# Fitting a minibinder to the surface of a bacterial MobB protein

The surface this binder covers has an exposed strand lying beside a helix, with phenylalanine and proline side chains forming a hydrophobic patch and acidic loops nearby. It belongs to a bacterial molybdopterin-guanine dinucleotide biosynthesis protein B (MobB) domain-containing protein, and the binder is a 74-residue minibinder.

Target sequence: MKVFGFAGYSGSGKTTLIENVIPVLVKQGLRVSLVKHAHHAFDVDQPGKDSYRHRQAGATEVMLTSASRWVLMHETGGQPEPELPQQLRRMSPCDIVLVEGFKKQPIPKLEIHRKAHGAPFLFQDDPHIVAIATDEVVDTTMPQFALDDYRNIAAFVLASAADFDPESQE

Starting binder sequence: GIRFRSDGRDYVALLARRPNRKGEDLYYLQVVPASNLLRSVLMMAIDERTYRAIERGEARLEVRGEEVIVSGLQ

Every structure and outcome here is a computer prediction, with binding judged by how a model scores the interface and nothing measured. Each mutant makes one or two swaps in the binder and is compared with its parent, the best design so far.

## The central patch and its rim

Q: What do Gln30Ile and Met43Gln do together?

A: Predicted binding is greatly reduced. In the starting binder, Gln30 hydrogen bonds to the backbone of target Gln144, while Met43 rests against the target's Pro143, Phe145, Asn152 and Phe156. The mutant cannot be placed reliably. Isoleucine cannot make that hydrogen bond and glutamine is polar for such a greasy patch, so either swap could be responsible.

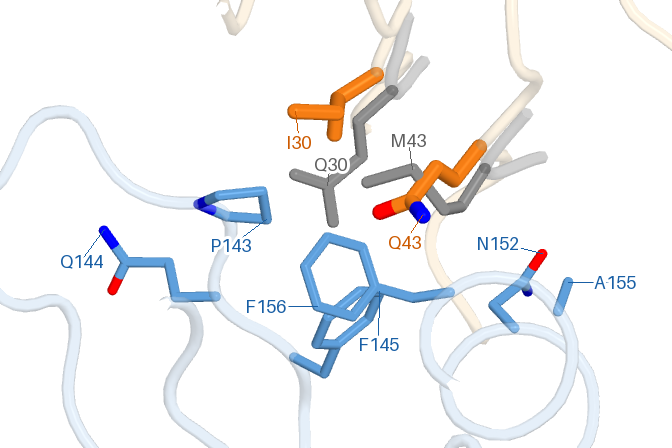
Met43Gln and Gln30Ile are laid onto the earlier pose near target Gln144, Phe145 and Phe156, with old side chains gray, new ones orange and target residues blue. These views use one predicted model apiece and draw its polar contacts as dashes; the description keeps to bonds found in a majority of the models.

Q: How does Lys22Met fare?

A: Predicted binding is essentially unchanged, and the starting design stays. Lys22, in a binder loop, forms a salt bridge with target Asp163, whereas methionine finds no lasting partner. That charge pair seems to contribute little.

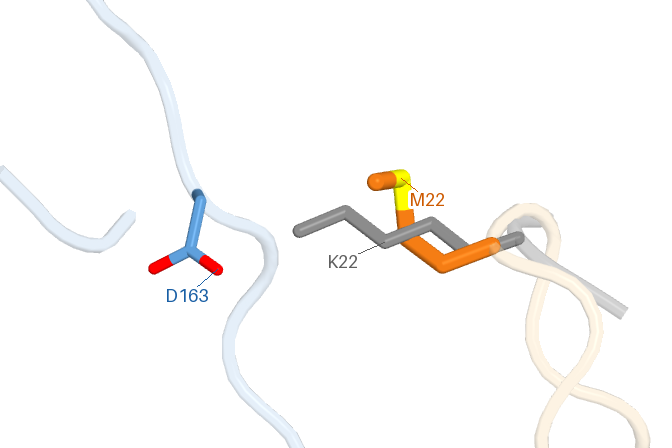
Lys22Met is shown with target Asp163.

Q: What happens with Tyr28Phe?

A: This mutant scores far above the start and becomes the best design so far. On the binder's third strand, Tyr28 lies against target Phe156 and hydrogen bonds to target Ser160. Phenylalanine gives up that bond, keeps the ring contact and adds target Ala159. Binder Arg18 also loses its bond to the backbone of target Ser160. This face of the helix probably suits a plain hydrophobic ring better than a hydroxyl that must shed water to fit.

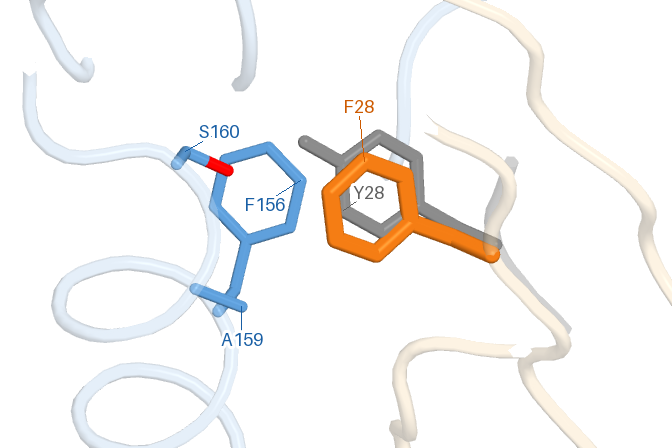
Tyr28Phe appears beside target Phe156, Ala159 and Ser160.

## The binder's fourth strand and its neighbors

Q: What is the effect of Met43Arg with Glu66Arg?

A: The pair is far inferior by the score. The binder adopts a different pose, in which Arg43 leaves the phenylalanines to contact target Gln144 and bond to the backbone of target Met142. Binder Glu66, a loop residue, has a salt bridge to target Arg151, but Arg66 holds on to nothing. Both a charge in the hydrophobic patch and repulsion between arginines are plausible causes.

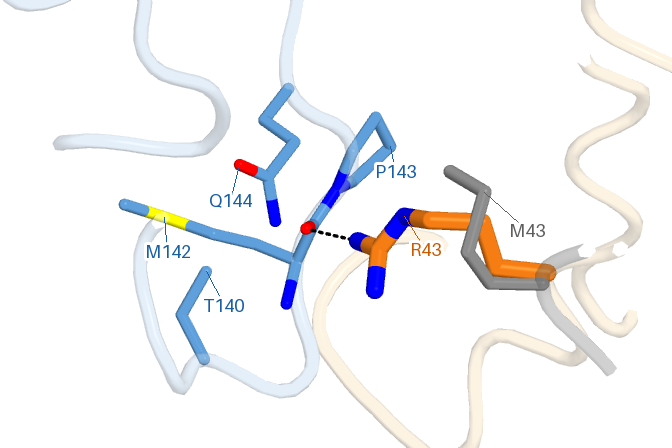
Met43Arg is shown near target Met142, Pro143 and Gln144, with the old binder laid onto the new pose.

Q: How about Leu37Tyr with Met43Tyr?

A: Predicted binding is sharply reduced. Binder loop position 37 merely trades a glancing contact with target Val137 for one with Gln144. Tyr43 still covers the target's Pro143, Phe145 and Phe156, but binder Ala16 and Phe28 lose their packing against target Pro143 and Phe156, respectively, and binder Ser40 loses a hydrogen bond to target Asp149. The larger ring may lever its neighbors away, though neither swap is tested alone.

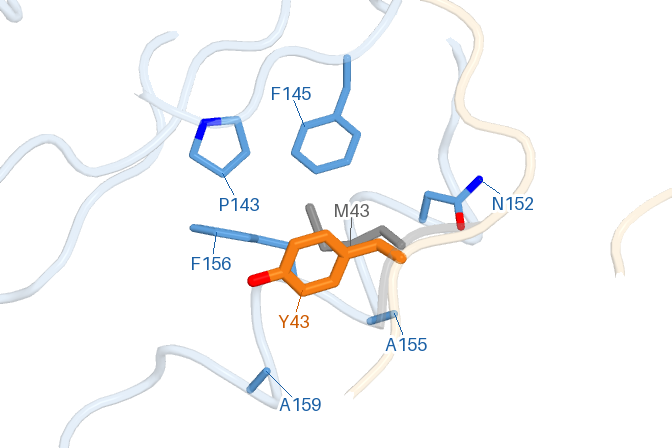
Met43Tyr is drawn among target Pro143, Phe145, Asn152 and Phe156.

Q: What does Leu42Phe do?

A: It scores far below the best design so far. Binder Leu42 only grazes target Arg151 and Asn152, and phenylalanine grazes just the latter. Elsewhere, binder Phe28 loses target Ala159, while binder Arg39 gains a salt bridge to target Asp149. These modest shifts do not explain so large a drop.

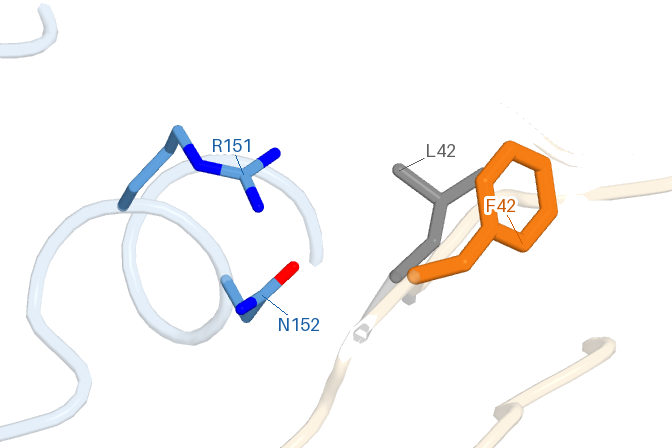
Leu42Phe appears with target Arg151 and Asn152.

Q: Where do Gln30Asp and Leu38Phe leave the design?

A: Predicted binding is greatly reduced, and no dependable pose emerges. Binder Leu38 nestles between the target's Thr134 to Val137 stretch and its Gln144 to Ala146 strand, making a backbone hydrogen bond with Ala146. Phenylalanine may be too bulky there. Equally, the shorter, charged Asp30 may be unable to replace the binder's bond to the backbone of target Gln144.

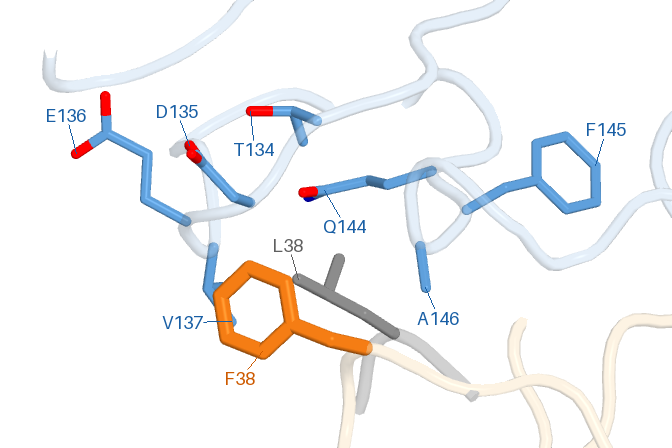
Leu38Phe is laid onto the earlier pose among target Thr134 to Val137 and Gln144 to Ala146.

Q: What comes of Leu26Ile with Met43Leu?

A: The mutant is inferior by the score. Position 26, on the binder's third strand, brushes target Ala159 and Ser160 with either side chain. Leu43 keeps the hydrophobic contacts and its backbone bond to target Asn152 but stops packing against that residue, while binder Arg18 regains its bond to the target's Ser160 backbone. Branched leucine may fill the site less fully than methionine, although Ile26 could share the blame.

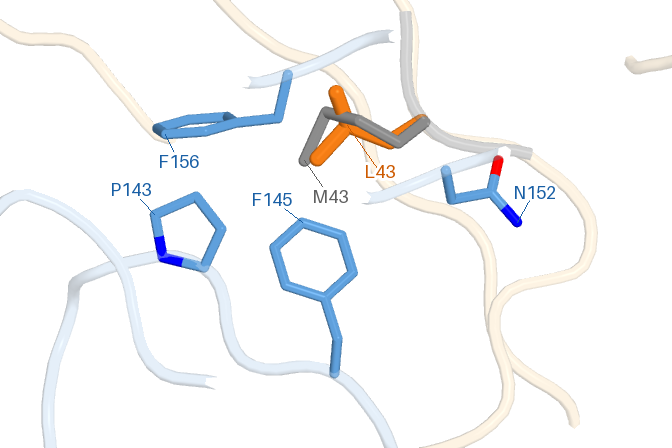
Met43Leu is shown against target Pro143, Phe145, Asn152 and Phe156.

Q: How do Leu26Gln and Met43Phe fare?

A: They score far below the best design so far. Gln26 gains a hydrogen bond to the backbone of target Ala159, Phe43 adds target Ala155, and binder Arg21 reaches target Ala162. However, binder Phe28 comes away from target Phe156 and Ala159, a loss that may outweigh those gains.

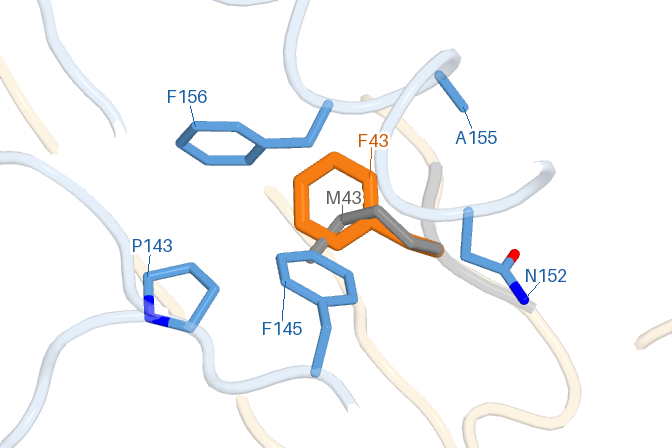
Met43Phe, from the double mutant, is drawn with target Pro143, Phe145, Ala155 and Phe156.

Q: What about Met43Phe alone?

A: Predicted binding is reduced. Phe43 keeps all of methionine's partners and adds target Ala155, so the contacts give no clear reason, though a flexible chain may fit better than a rigid ring. The drop is smaller than in the preceding pair, which suggests that Leu26Gln adds a cost there.

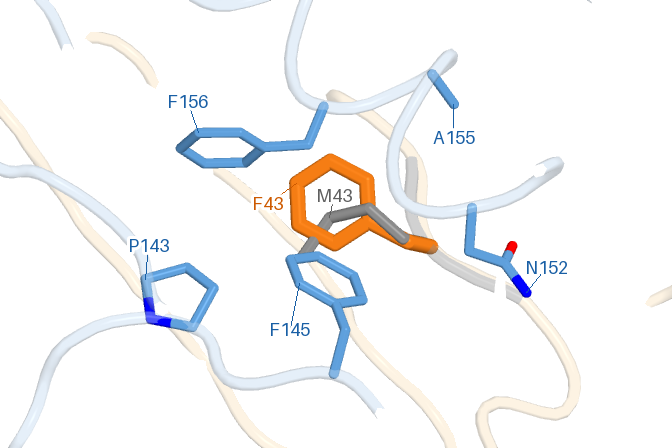
Met43Phe is shown with target Pro143, Phe145, Asn152, Ala155 and Phe156.

## The loops facing the target's charged residues

Q: What happens with Ser40Arg and Glu66Gln?

A: The mutant is far inferior by the score and has no reliable pose. Binder Ser40 tucks against target Asn152, bonding through its backbone to that residue and target Asp149, and through its hydroxyl to Asp149 as well. Arginine may be too large for this spot despite its complementary charge. Gln66 also removes the binder's charge opposite target Arg151, so the effects are entangled.

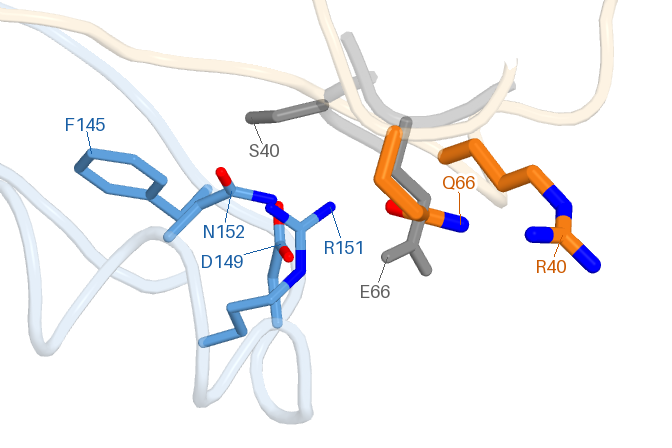
Ser40Arg and Glu66Gln are laid onto the earlier pose near target Asp149, Arg151 and Asn152.

Q: What is the result of Phe28Arg with Arg39Asn?

A: Predicted binding is steeply reduced, and the binder's placement becomes uncertain. One swap replaces the ring on target Phe156 and Ala159 with a charged chain, and the other removes the charge that pairs with target Asp148. Either loss could matter.

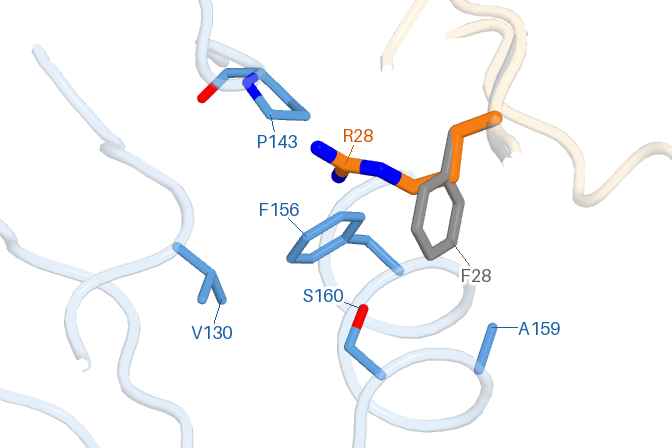
Phe28Arg is laid onto the earlier pose beside target Phe156, Ala159 and Ser160.

Q: How does Leu38Ile with Arg39Glu compare?

A: It scores far below the best design so far, again without a trustworthy pose. Isoleucine branches closer to the backbone than leucine and may fit poorly between target Val137 and Phe145. Glutamate, meanwhile, would turn the salt bridge with target Asp148 into a meeting of like charges.

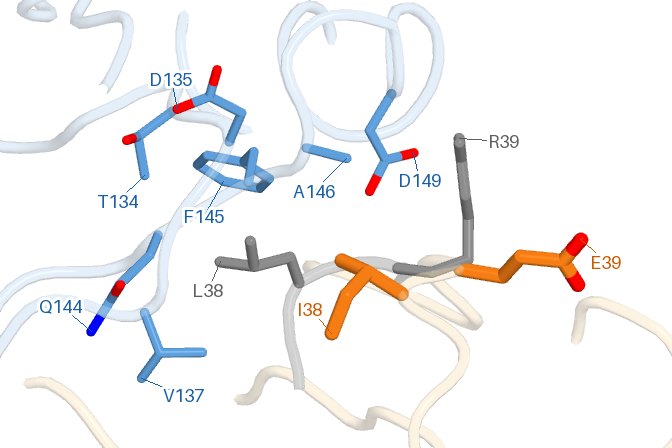
Leu38Ile and Arg39Glu are laid onto the earlier pose near target Asp135, Val137, Phe145 and Asp149.

Q: What does Glu66Asp do?

A: Predicted binding is about the same, and the swap is not kept. The shorter acid still lies against target Arg151 but no longer forms the salt bridge, suggesting that this bridge is dispensable, at least while the contact and negative charge remain.

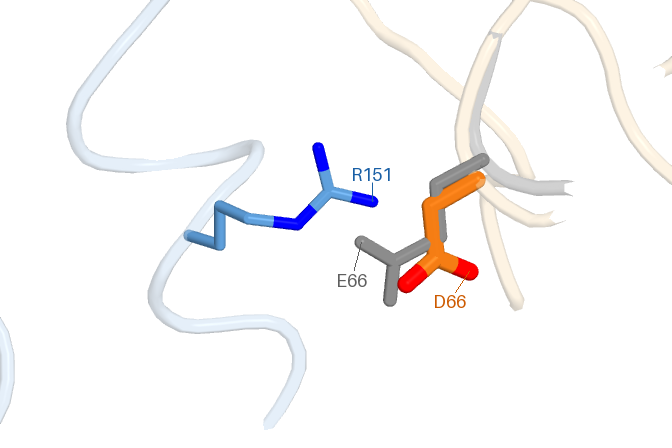
Glu66Asp appears next to target Arg151.

## The binder's second and third strands

Q: What comes of Arg18His with Arg21Met?

A: Predicted binding is improved, and both swaps join Phe28 in the best design so far. On the binder's second strand, Arg18 only skims target Val130 and Met142, whereas histidine settles against target Val130 and Ser160 and hydrogen bonds to the serine. In the adjoining loop, Met21 trades arginine's bond to the backbone of target Pro106 for packing against that proline and target Ala162. Closer packing may explain the gain, but neither swap can be credited alone.

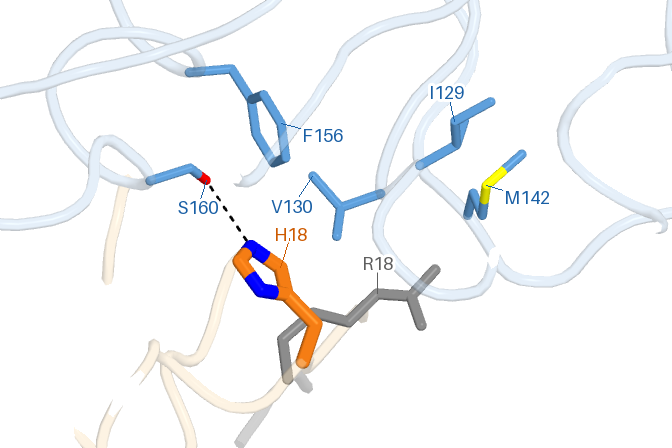
Arg18His is drawn with target Val130, Met142 and Ser160.

Q: How does Gln30Leu fare?

A: It is far inferior by the score, and no convincing pose is found. Leucine is similar in size to glutamine, but its side chain cannot hydrogen bond to the backbone of target Gln144. This single swap points to that bond as an anchor, consistent with the earlier pairs containing Gln30Ile and Gln30Asp.

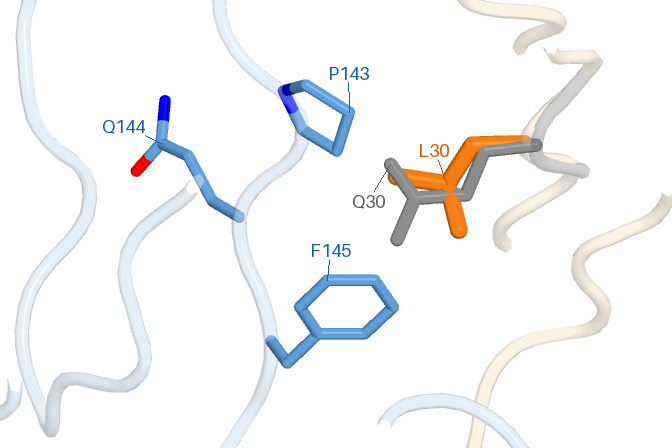
Gln30Leu is laid onto the earlier pose beside target Pro143, Gln144 and Phe145.

Q: What do Ala16Tyr and Leu42Gln do together?

A: The mutant is superior by the score, and both swaps are kept. Ala16, on the binder's second strand, reaches only target Pro143, while tyrosine spreads across target Thr141, Met142 and Pro143. Gln42, like leucine, just brushes target Arg151 and Asn152. Binder Met21 gains target Pro108, and binder His18 loses its bond to target Ser160. The tyrosine's broader coverage is a plausible explanation, though it is not tested separately.

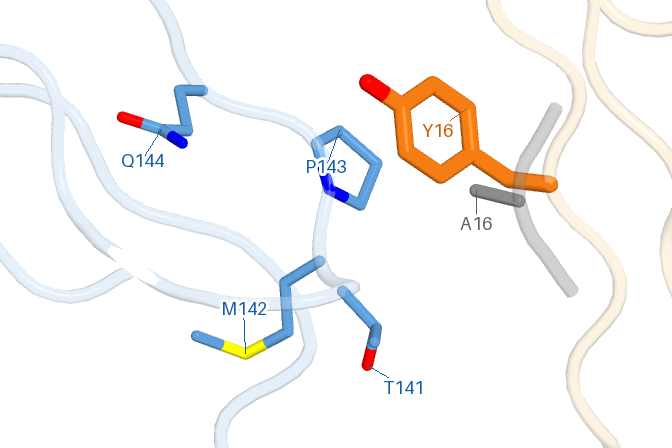
Ala16Tyr is shown along target Thr141, Met142, Pro143 and Gln144.

## The interface as a whole

The best design overall carries Ala16Tyr, Arg18His, Arg21Met, Tyr28Phe and Leu42Gln. It scores far above the start, and its interface is predicted with confidence.

Final binder sequence: GIRFRSDGRDYVALLYRHPNMKGEDLYFLQVVPASNLLRSVQMMAIDERTYRAIERGEARLEVRGEEVIVSGLQ

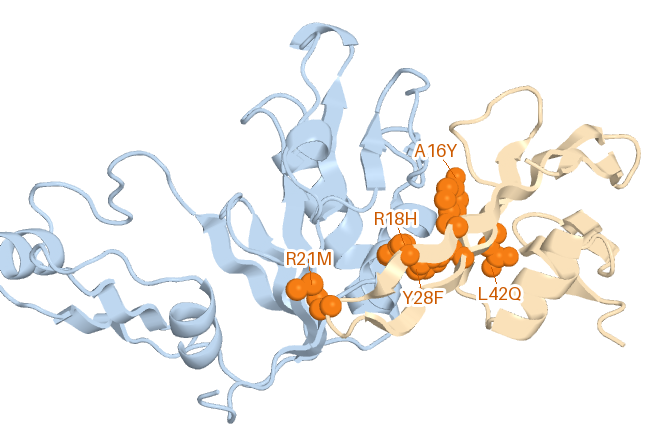
The whole final complex shows the target in pale blue, the binder in pale orange and the side chains that differ from the start as orange spheres.

The predictions favor a closely fitted hydrophobic center, with binder Phe28 on target Phe156 and Ala159, and a flexible Met43 over target Pro143, Phe145 and Phe156. Beside it they favor binder Gln30, whose amide bonds to the target's strand. The best-scoring designs also keep the binder loop of Leu38, Arg39 and Ser40, which offers a snug aliphatic chain, a positive charge and a small hydroxyl, although these are changed only in pairs. At the rim, the paired results support added packing from binder Tyr16, His18 and Met21, while the salt bridges from binder Lys22 and Glu66 appear to matter little.

The predictions argue against a hydroxyl on the ring at binder position 28, leucine at 30, and phenylalanine at 42 or 43. With less certainty, they also disfavor charged side chains over the hydrophobic patch, and new contacts that come at the price of lifting Phe28 off the target's helix.